# Antibody variants against Thiamine-binding protein domain-containing protein

Target sequence: MANALLSIQILPTTPGGESVIPYVDRAIEIIKASGVPYRVAPLETTMEGELSNLLAIVQEMNDAMTAKGCPSVISQIKVYYNPSSGASMGRLLEKYPDGQ

Starting antibody Fv, numbered sequentially along each chain: VH: EVQLVQSGAEVKKPGSSVKVSCKASGGSSTGLIMSWVRQAPGQGLEWMGGIIARSGTPNYAQKFQGRVTITADESTSTAYMELSSLRSEDTAVYYCARLDLVDPDLQPWSWGQGTLVTVSS VL: NFMLTQPHSVSESPGKTVTISCTRSSGSIGNFFVYWYQQRPGSAPTTVIYRDTERPSGVPDRFSGSIDSSSNSASLTISGLKTEDEADYYCQSSEESSRARVFGGGTKLTVL

In silico complex, binder last:
Amino acid sequence: MANALLSIQILPTTPGGESVIPYVDRAIEIIKASGVPYRVAPLETTMEGELSNLLAIVQEMNDAMTAKGCPSVISQIKVYYNPSSGASMGRLLEKYPDGQ
Amino acid sequence: EVQLVQSGAEVKKPGSSVKVSCKASGGSSTGLIMSWVRQAPGQGLEWMGGIIARSGTPNYAQKFQGRVTITADESTSTAYMELSSLRSEDTAVYYCARLDLVDPDLQPWSWGQGTLVTVSS
Amino acid sequence: NFMLTQPHSVSESPGKTVTISCTRSSGSIGNFFVYWYQQRPGSAPTTVIYRDTERPSGVPDRFSGSIDSSSNSASLTISGLKTEDEADYYCQSSEESSRARVFGGGTKLTVL
């Protein structure tokens, strides 16, 4: 079912030089509202799903930043794409013991 | 303030298919999730599947996988749900529901009026 | 796969307060938004709470939603009950391993 993992670090320029935290929180809320499996980590948030859906959610996250008044947004994205065998955060993490 | 208008009631024979439409008016055309939910007489709400309109890629509840097809036409703001190989237990009211990911005022799900599909021999 | 468990029915007198629980069987209740819907007989559902705690425009402030991580549950609280609140109430959240959405079994609220 899922054929991709997509991680994103969204780096908006804030309208008054304000803290990015409320803006990043809004972007994470969009992921949460979308219903895709996700995991928040210290440097990035990873989503699991169909690649086309994940890219659409990235677009909505960027649109939400400009709707909040951000003049520009840098989005740092990594994609793991496997249409034949699928993609799973749980299955990938089994290969790397915790704390290693 | 999104309004969803669904196609009219249908009476179908077992083994046939039904296609229900759901037209949205108002709200943003971007960031939309459309869901289909059914309710058999005297029963609760059951999610059937949904689609992110921008991508056009649907997802389905496992129960309906292989019998349901969900599509969206952004140019007409219309979503469709087609259920094939109908059985008597598919008699239900079918609802569409819509959520906007970007606009916080449109993030509550808006519901269509429902479409009664009766499957009888 | 998970379930959202609601009481089958609750009842209370006008003017009083009722709380309807929605308990998630697996995964964390806090990872996905909980929505609450009101459905009157013969009518389509309407949203009364979204994003765990938010009220859509037009929903009275006597409706409130909350999340309790320790019991892995969400709650809908209706204070100052009115006879017009008599309806079925459903919670809804998302499956942790897919985009699937799951409804609770529904709660019939009777206002006596």
């Amino acid at each position: 079912m899922a054929n991709a993992l997509l991680s994103i670090q969204i780096l908006p320029t804030t309208p008054g030089g304000e803290s990015v935290i409320p803006y990043v929180d809004r972007a994470i809320e969009i992921i949460k509202a979308s219903g895709v499996p996700y995991r928040v980590a210290p440097l990035e948030t990873t989503m699991e799903g169909e690649l086309s859906n994940l890219l659409a959610i990235v677009q909505e996250m960027n649109d939400a930043m400009t709707a909040k008044g951000c003049p520009s947004v840098i989005s740092q994205i990594k994609v793991y794409y496997n249409p034949s065998s699928g993609a799973s955060m749980g299955r990938l993490l089994e290969k790397y013991p915790d704390g290693q | 303030e999104v309004q969803l208008v669904q196609s009219g009631a249908e009476v179908k024979k077992p083994g046939s298919s039904v296609k229900v439409s759901c037209k949205a008016s108002g709200g943003s055309s971007t960031g939309l999730i459309m869901s289909w939910v059914r309710q058999a007489p005297g029963q609760g709400l059951e999610w059937m599947g949904g689609i992110i309109a921008r991508s056009g890629t649907p997802n389905y509840a496992q129960k309906f996988q292989g019998r349901v097809t969900i599509t969206a036409d952004e140019s007409t703001s219309t979503a469709y749900m087609e259920l094939s190989s109908l059985r008597s237990e598919d008699t239900a009211v079918y609802y569409c529901a819509r959520l906007d990911l970007v606009d916080p005022d449109l993030q509550p799900w808006s519901w269509g009026q429902g479409t009664l599909v009766t499957v009888s021999s | 796969n998970f379930m959202l468990t609601q009481p089958h029915s609750v009842s209370e007198s006008p003017g009083k307060t009722v709380t309807i629980s929605c308990t998630r069987s697996s995964g964390s209740i806090g990872n996905f938004f909980v929505y609450w819907y009101q459905q009157r007989p013969g009518s389509a559902p309407t949203t009364v709470i979204y994003r765990d705690t938010e009220r859509p425009s037009g929903v009275p402030d006597r409706f409130s939603g909350s999340i309790d991580s320790s019991s892995n549950s969400a709650s809908l609280t209706i204070s100052g009950l009115k006879t017009e609140d008599e309806a079925d109430y459903y919670c809804q959240s998302s499956e942790e391993s897919s985009r699937a959405r799951v409804f609770g079994g529904g709660t019939k609220l009777t206002v006596l």

All structures here are computed, and every verdict on binding rests on those models rather than on measurement.

## Trial 1: heavy T30Y and light R101M

Heavy T30 grazes target E60, while light R101 hydrogen-bonds to the backbone of target A33 and S34. What happens with tyrosine and methionine in their places?

Result: Predicted affinity decreases, so the start remains the current lead. The variant cannot be placed reliably. Methionine cannot form arginine's hydrogen bonds, though either replacement could be responsible.

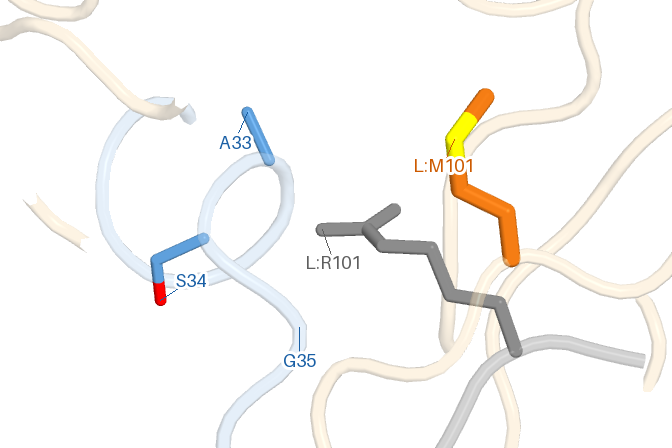
Light R101M beside target A33, S34 and G35, with the old side chain gray, the new one orange and the target blue. Dashes in these pictures mark polar contacts in a single prediction; only those that persist from model to model count as bonds in the text.

## Trial 2: heavy I52V and light S97H

Heavy I52 rests against target N53 and I57, and light S97 brushes target P37 and E48. How do a smaller valine and a larger histidine fare?

Result: This variant is expected to be a weaker binder, and its pose is uncertain. Valine may leave a gap, or histidine may crowd its neighbours.

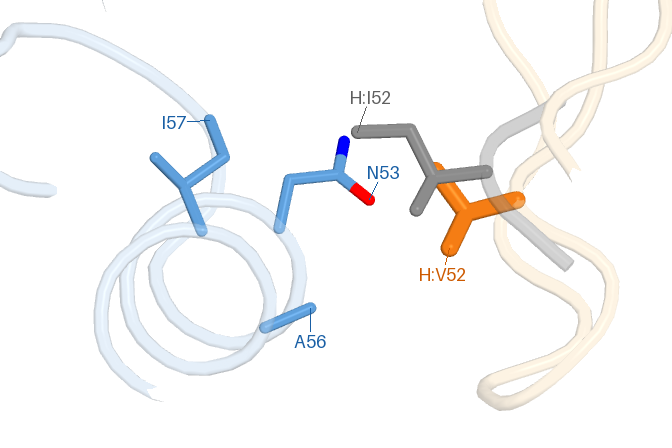
Heavy I52V, overlaid on the earlier pose, near target N53, A56 and I57.

## Trial 3: heavy I33H

Heavy I33 lies against S34 in a target helix. Can histidine fill that role?

Result: Predicted affinity falls, and no dependable complex emerges. A flat, polar ring probably fits this spot less well than branched, nonpolar isoleucine.

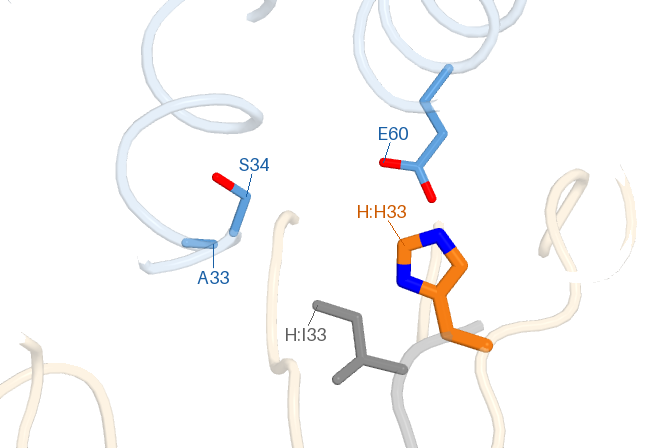
Heavy I33H with target A33, S34 and E60.

## Trial 4: heavy S55P and heavy L101I

Heavy S55 touches target S52 and N53, hydrogen-bonding to the latter, and heavy L101 meets target A33. What do proline and isoleucine do here?

Result: The pair lowers predicted affinity and leaves the binding geometry unresolved. Proline removes a hydroxyl and restricts the backbone, while isoleucine branches earlier than leucine. Either could disturb the fit.

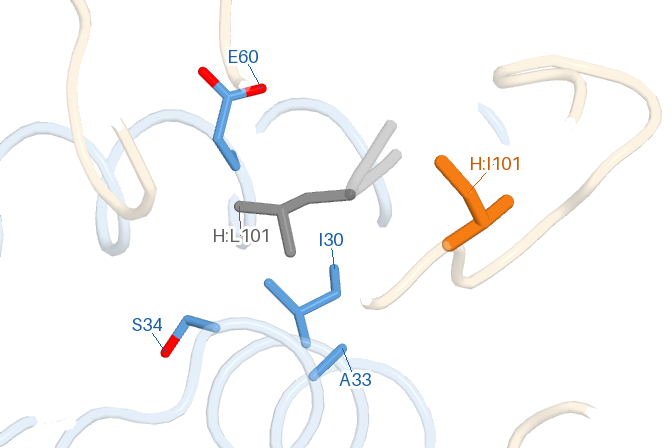
Heavy L101I, overlaid on the earlier pose, near target I30, A33, S34 and E60.

## Trial 5: heavy V102P

Heavy V102, in CDR-H3, leans on target E60. Does the similarly sized proline suit this position?

Result: A weaker binder is expected, with no trustworthy placement. Proline's ring may bend the loop away from a useful shape.

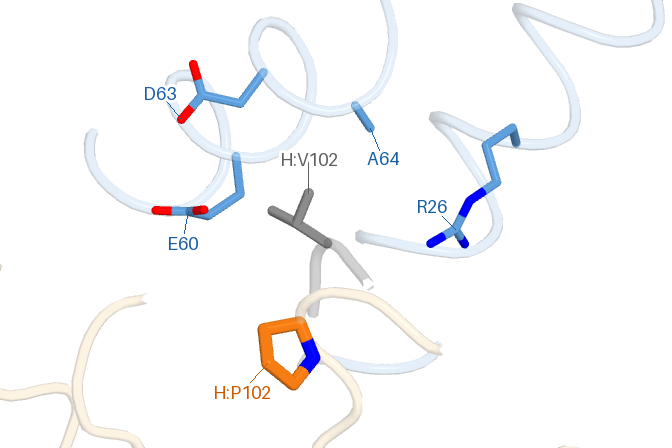
Heavy V102P, overlaid on the earlier pose, near target R26, E60, D63 and A64.

## Trial 6: heavy S55T

Heavy S55 sits against target S52 and hydrogen-bonds to target N53. What if threonine keeps the hydroxyl and adds a methyl group?

Result: Predicted affinity decreases, and the new contacts are uncertain. Together with the proline variant, this suggests little room beside the target helix.

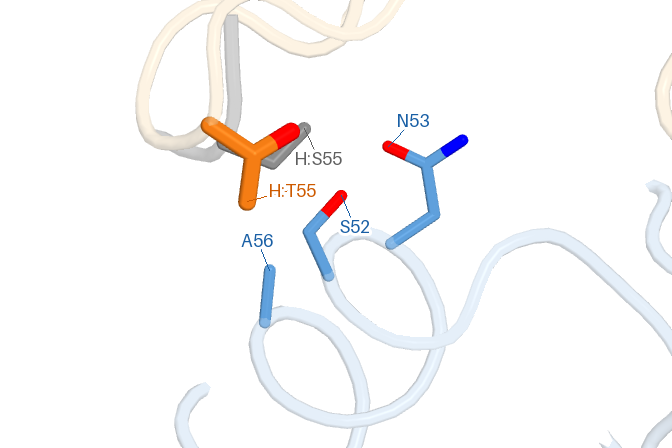
Heavy S55T, overlaid on the earlier pose, near target S52, N53 and A56.

## Trial 7: heavy R54Y

Heavy R54 lies along target A56 and Q59 and forms salt bridges with target E60 and D63. How does tyrosine compare?

Result: The variant is expected to be a weaker binder and finds no convincing pose. The likely cost is losing a positive charge opposite an acidic patch.

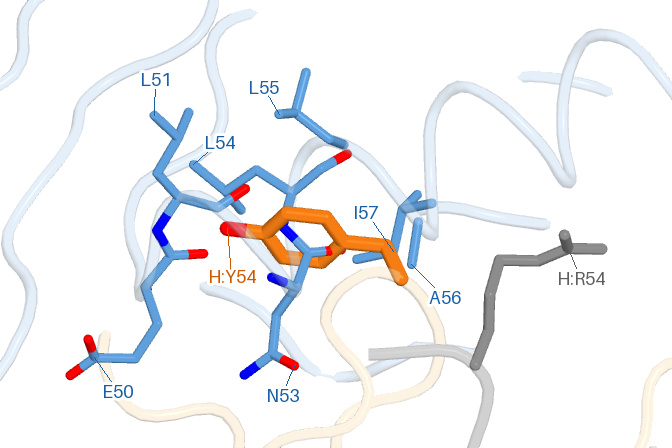
Heavy R54Y, overlaid on the earlier pose, with target residues including E50, N53, A56 and I57.

## Trial 8: light N31L

Light N31 shares a backbone hydrogen bond with Y38 on a target strand. What follows from a nonpolar leucine?

Result: Predicted affinity drops, and the complex is poorly defined. A backbone bond could survive a side-chain replacement, so that contact alone does not explain the drop.

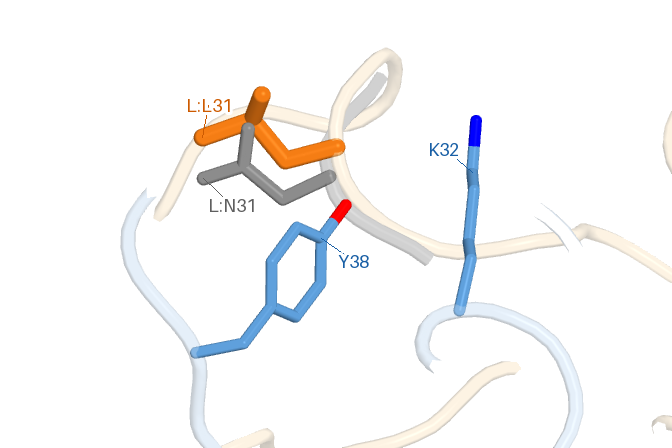
Light N31L, overlaid on the earlier pose, near target K32 and Y38.

## Trial 9: light S97M

Light S97 only skims target P37 and E48. What does methionine's longer reach bring?

Result: Weaker binding is predicted, without a reliable pose. As with histidine, extra bulk may be unwelcome here. The start is still the current lead.

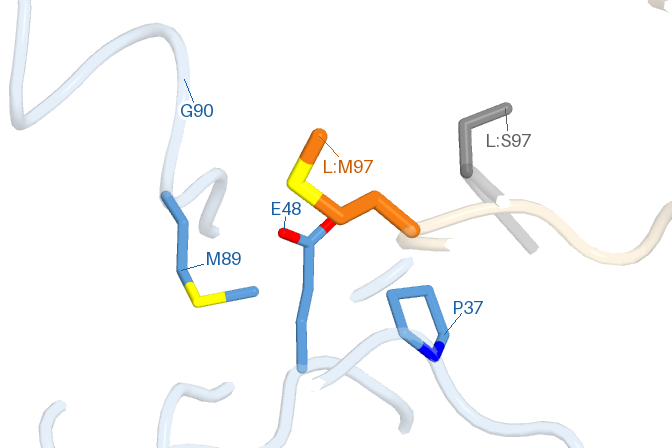
Light S97M, overlaid on the earlier pose, near target P37, E48, M89 and G90.

## Trial 10: heavy L32Y and light R101F

Heavy L32 has no consistent target contact, whereas light R101 bonds to the backbone of target A33 and S34. What if both become aromatic?

Result: Predicted affinity increases, and both replacements enter the current lead. Neither ring steadily touches the target. The arginine's hydrogen bonds vanish, as does packing of heavy S55 against target N53 and heavy T57 against target E50. The contacts do not explain the gain.

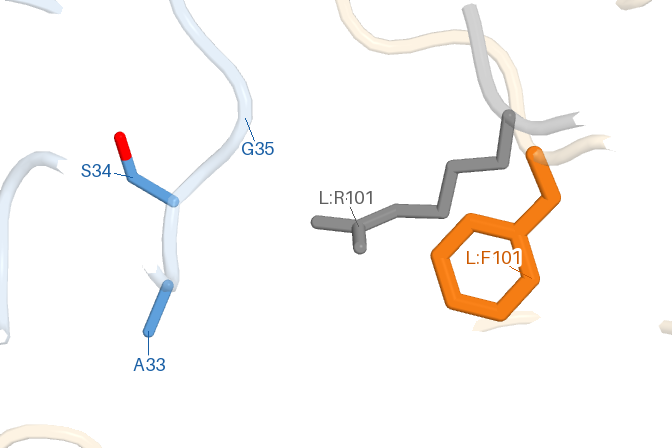
Light R101F with target A33, S34 and G35.

## Trial 11: light F32E

Light F32 covers target G35, V36 and Y38. What changes when its ring gives way to charged glutamate?

Result: Predicted affinity is about the same, and the current lead keeps phenylalanine. Glutamate touches only target G35, and light N31 loses its bond to target Y38. New contacts may compensate, including a salt bridge between heavy D105 and target K68.

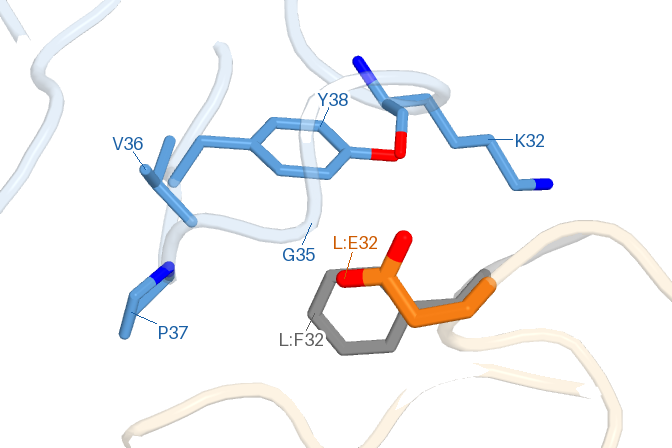
Light F32E with target K32, G35, V36, P37 and Y38.

## Trial 12: light E96D and light F101R

Light E96 grazes target P37, and light F101 makes no lasting target contact. What comes of shortening the acid and restoring arginine?

Result: This design is expected to be a stronger binder and becomes the current lead. Light D96 still grazes target P37, while light R101 again bonds to the backbone of target A33 and S34. Heavy L106 gains packing against target R26, E29 and I30, though heavy L101 loses a backbone bond to target R26. Arginine plausibly suits the free carbonyls at the helix end, but its contribution is not isolated.

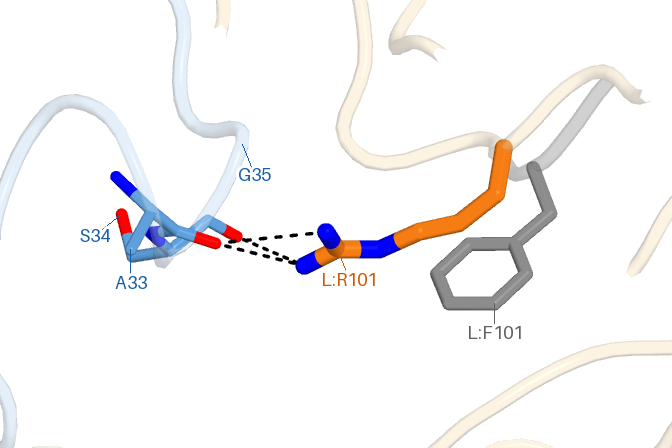
Light F101R with target A33, S34 and G35.

## Trial 13: light Y35H and light S94K

Light Y35 just reaches target A33, and light S94 just reaches target G35. How do histidine and lysine behave at these marginal contacts?

Result: Predicted affinity decreases sharply, and the current lead stands. Light K94 touches target G35 and bonds to its backbone, but light H35 has no steady target contact. CDR-H3 contacts shift, with heavy L99 leaving target A33 and heavy L106 leaving target I30. Either replacement may disturb that loop's support.

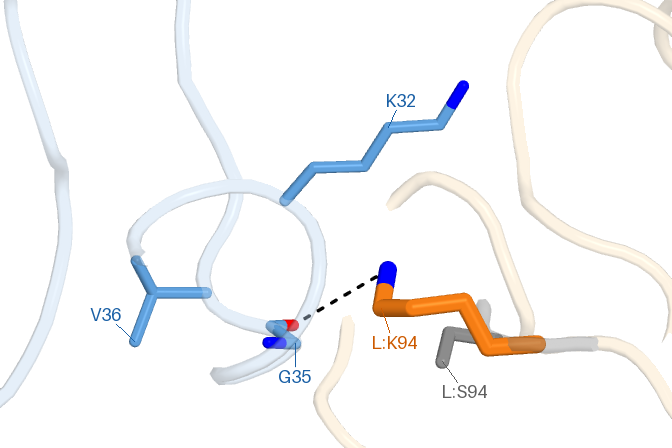
Light S94K with target K32, G35 and V36.

## Trial 14: light R99S

Light R99 presses against V36 in a target loop. What happens when it shrinks to serine?

Result: A stronger binder is expected, so serine is carried forward. It only brushes target G35, V36 and P37. Elsewhere, heavy I52 meets target I57, heavy T57 meets target E50, and heavy D105 forms a salt bridge with target R26. Removing bulk or charge may let the heavy chain settle better.

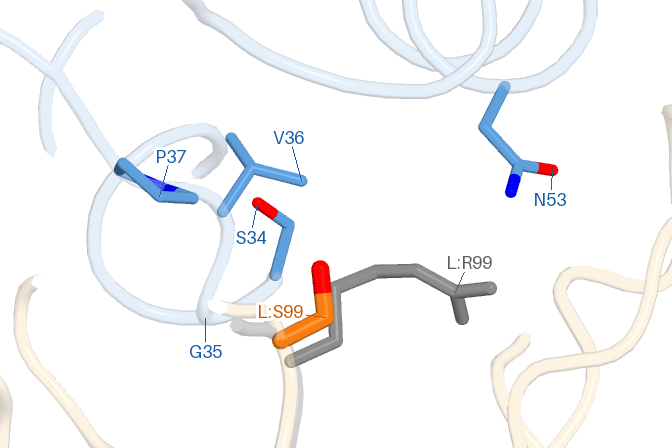
Light R99S with target S34, G35, V36, P37 and N53.

## Trial 15: heavy P108R

Heavy P108 sits in CDR-H3 without a steady target contact. Does arginine there make a difference?

Result: Predicted affinity increases, and the replacement joins the current lead. Arginine also stays off the target. Heavy L101 now meets target A33, and heavy V102 and P104 engage target R26, while some contacts disappear, including the heavy D105 salt bridge. Replacing proline may let the loop rearrange.

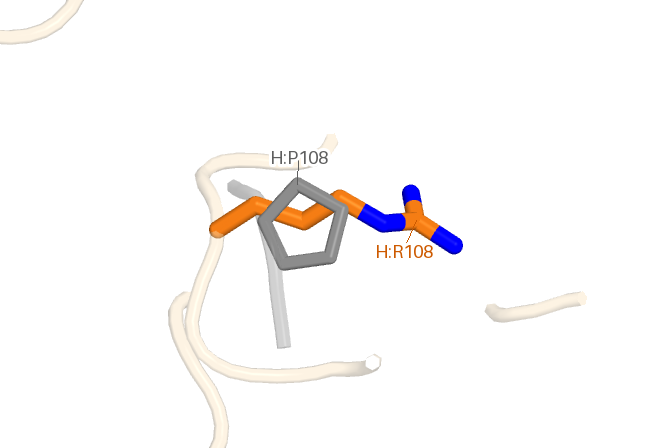
Heavy P108R, with no target residue close enough to be drawn.

## What this target wants from a binder

The best design overall carries heavy L32Y and P108R with light E96D and R99S, and is expected to be a far stronger binder than the start.

Final sequence: VH: EVQLVQSGAEVKKPGSSVKVSCKASGGSSTGYIMSWVRQAPGQGLEWMGGIIARSGTPNYAQKFQGRVTITADESTSTAYMELSSLRSEDTAVYYCARLDLVDPDLQRWSWGQGTLVTVSS VL: NFMLTQPHSVSESPGKTVTISCTRSSGSIGNFFVYWYQQRPGSAPTTVIYRDTERPSGVPDRFSGSIDSSSNSASLTISGLKTEDEADYYCQSSEDSSSARVFGGGTKLTVL

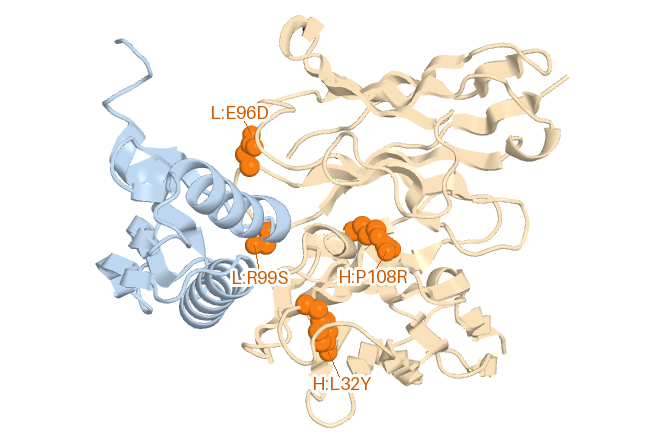
The final complex, with the target pale blue, the binder pale orange and side chains that differ from the start as orange spheres.

Along the target helices, the predictions favor positive heavy R54 opposite target E60 and D63, and small, polar heavy S55 beside target N53. They also favor aliphatic packing: heavy I33 on target S34, heavy I52 on target I57, heavy L101 on target I30 and A33, and heavy V102 on target E60 and A64.

On the light chain, the preferred model has N31 bonding to target Y38, aromatic F33 against target K32 and A33, R51 pairing with target E29, and R101 donating hydrogen bonds to target A33 and S34. Small serines are favored at light 97 and 99, while light 32 tolerates glutamate.

The predictions disfavor histidine at heavy 33, tyrosine at heavy 54, extra bulk at heavy 55, proline at heavy 102, leucine at light 31 and especially light Y35H combined with S94K. They also reward attention to positions off the interface, such as heavy 108, where arginine appears to position CDR-H3 better than proline does.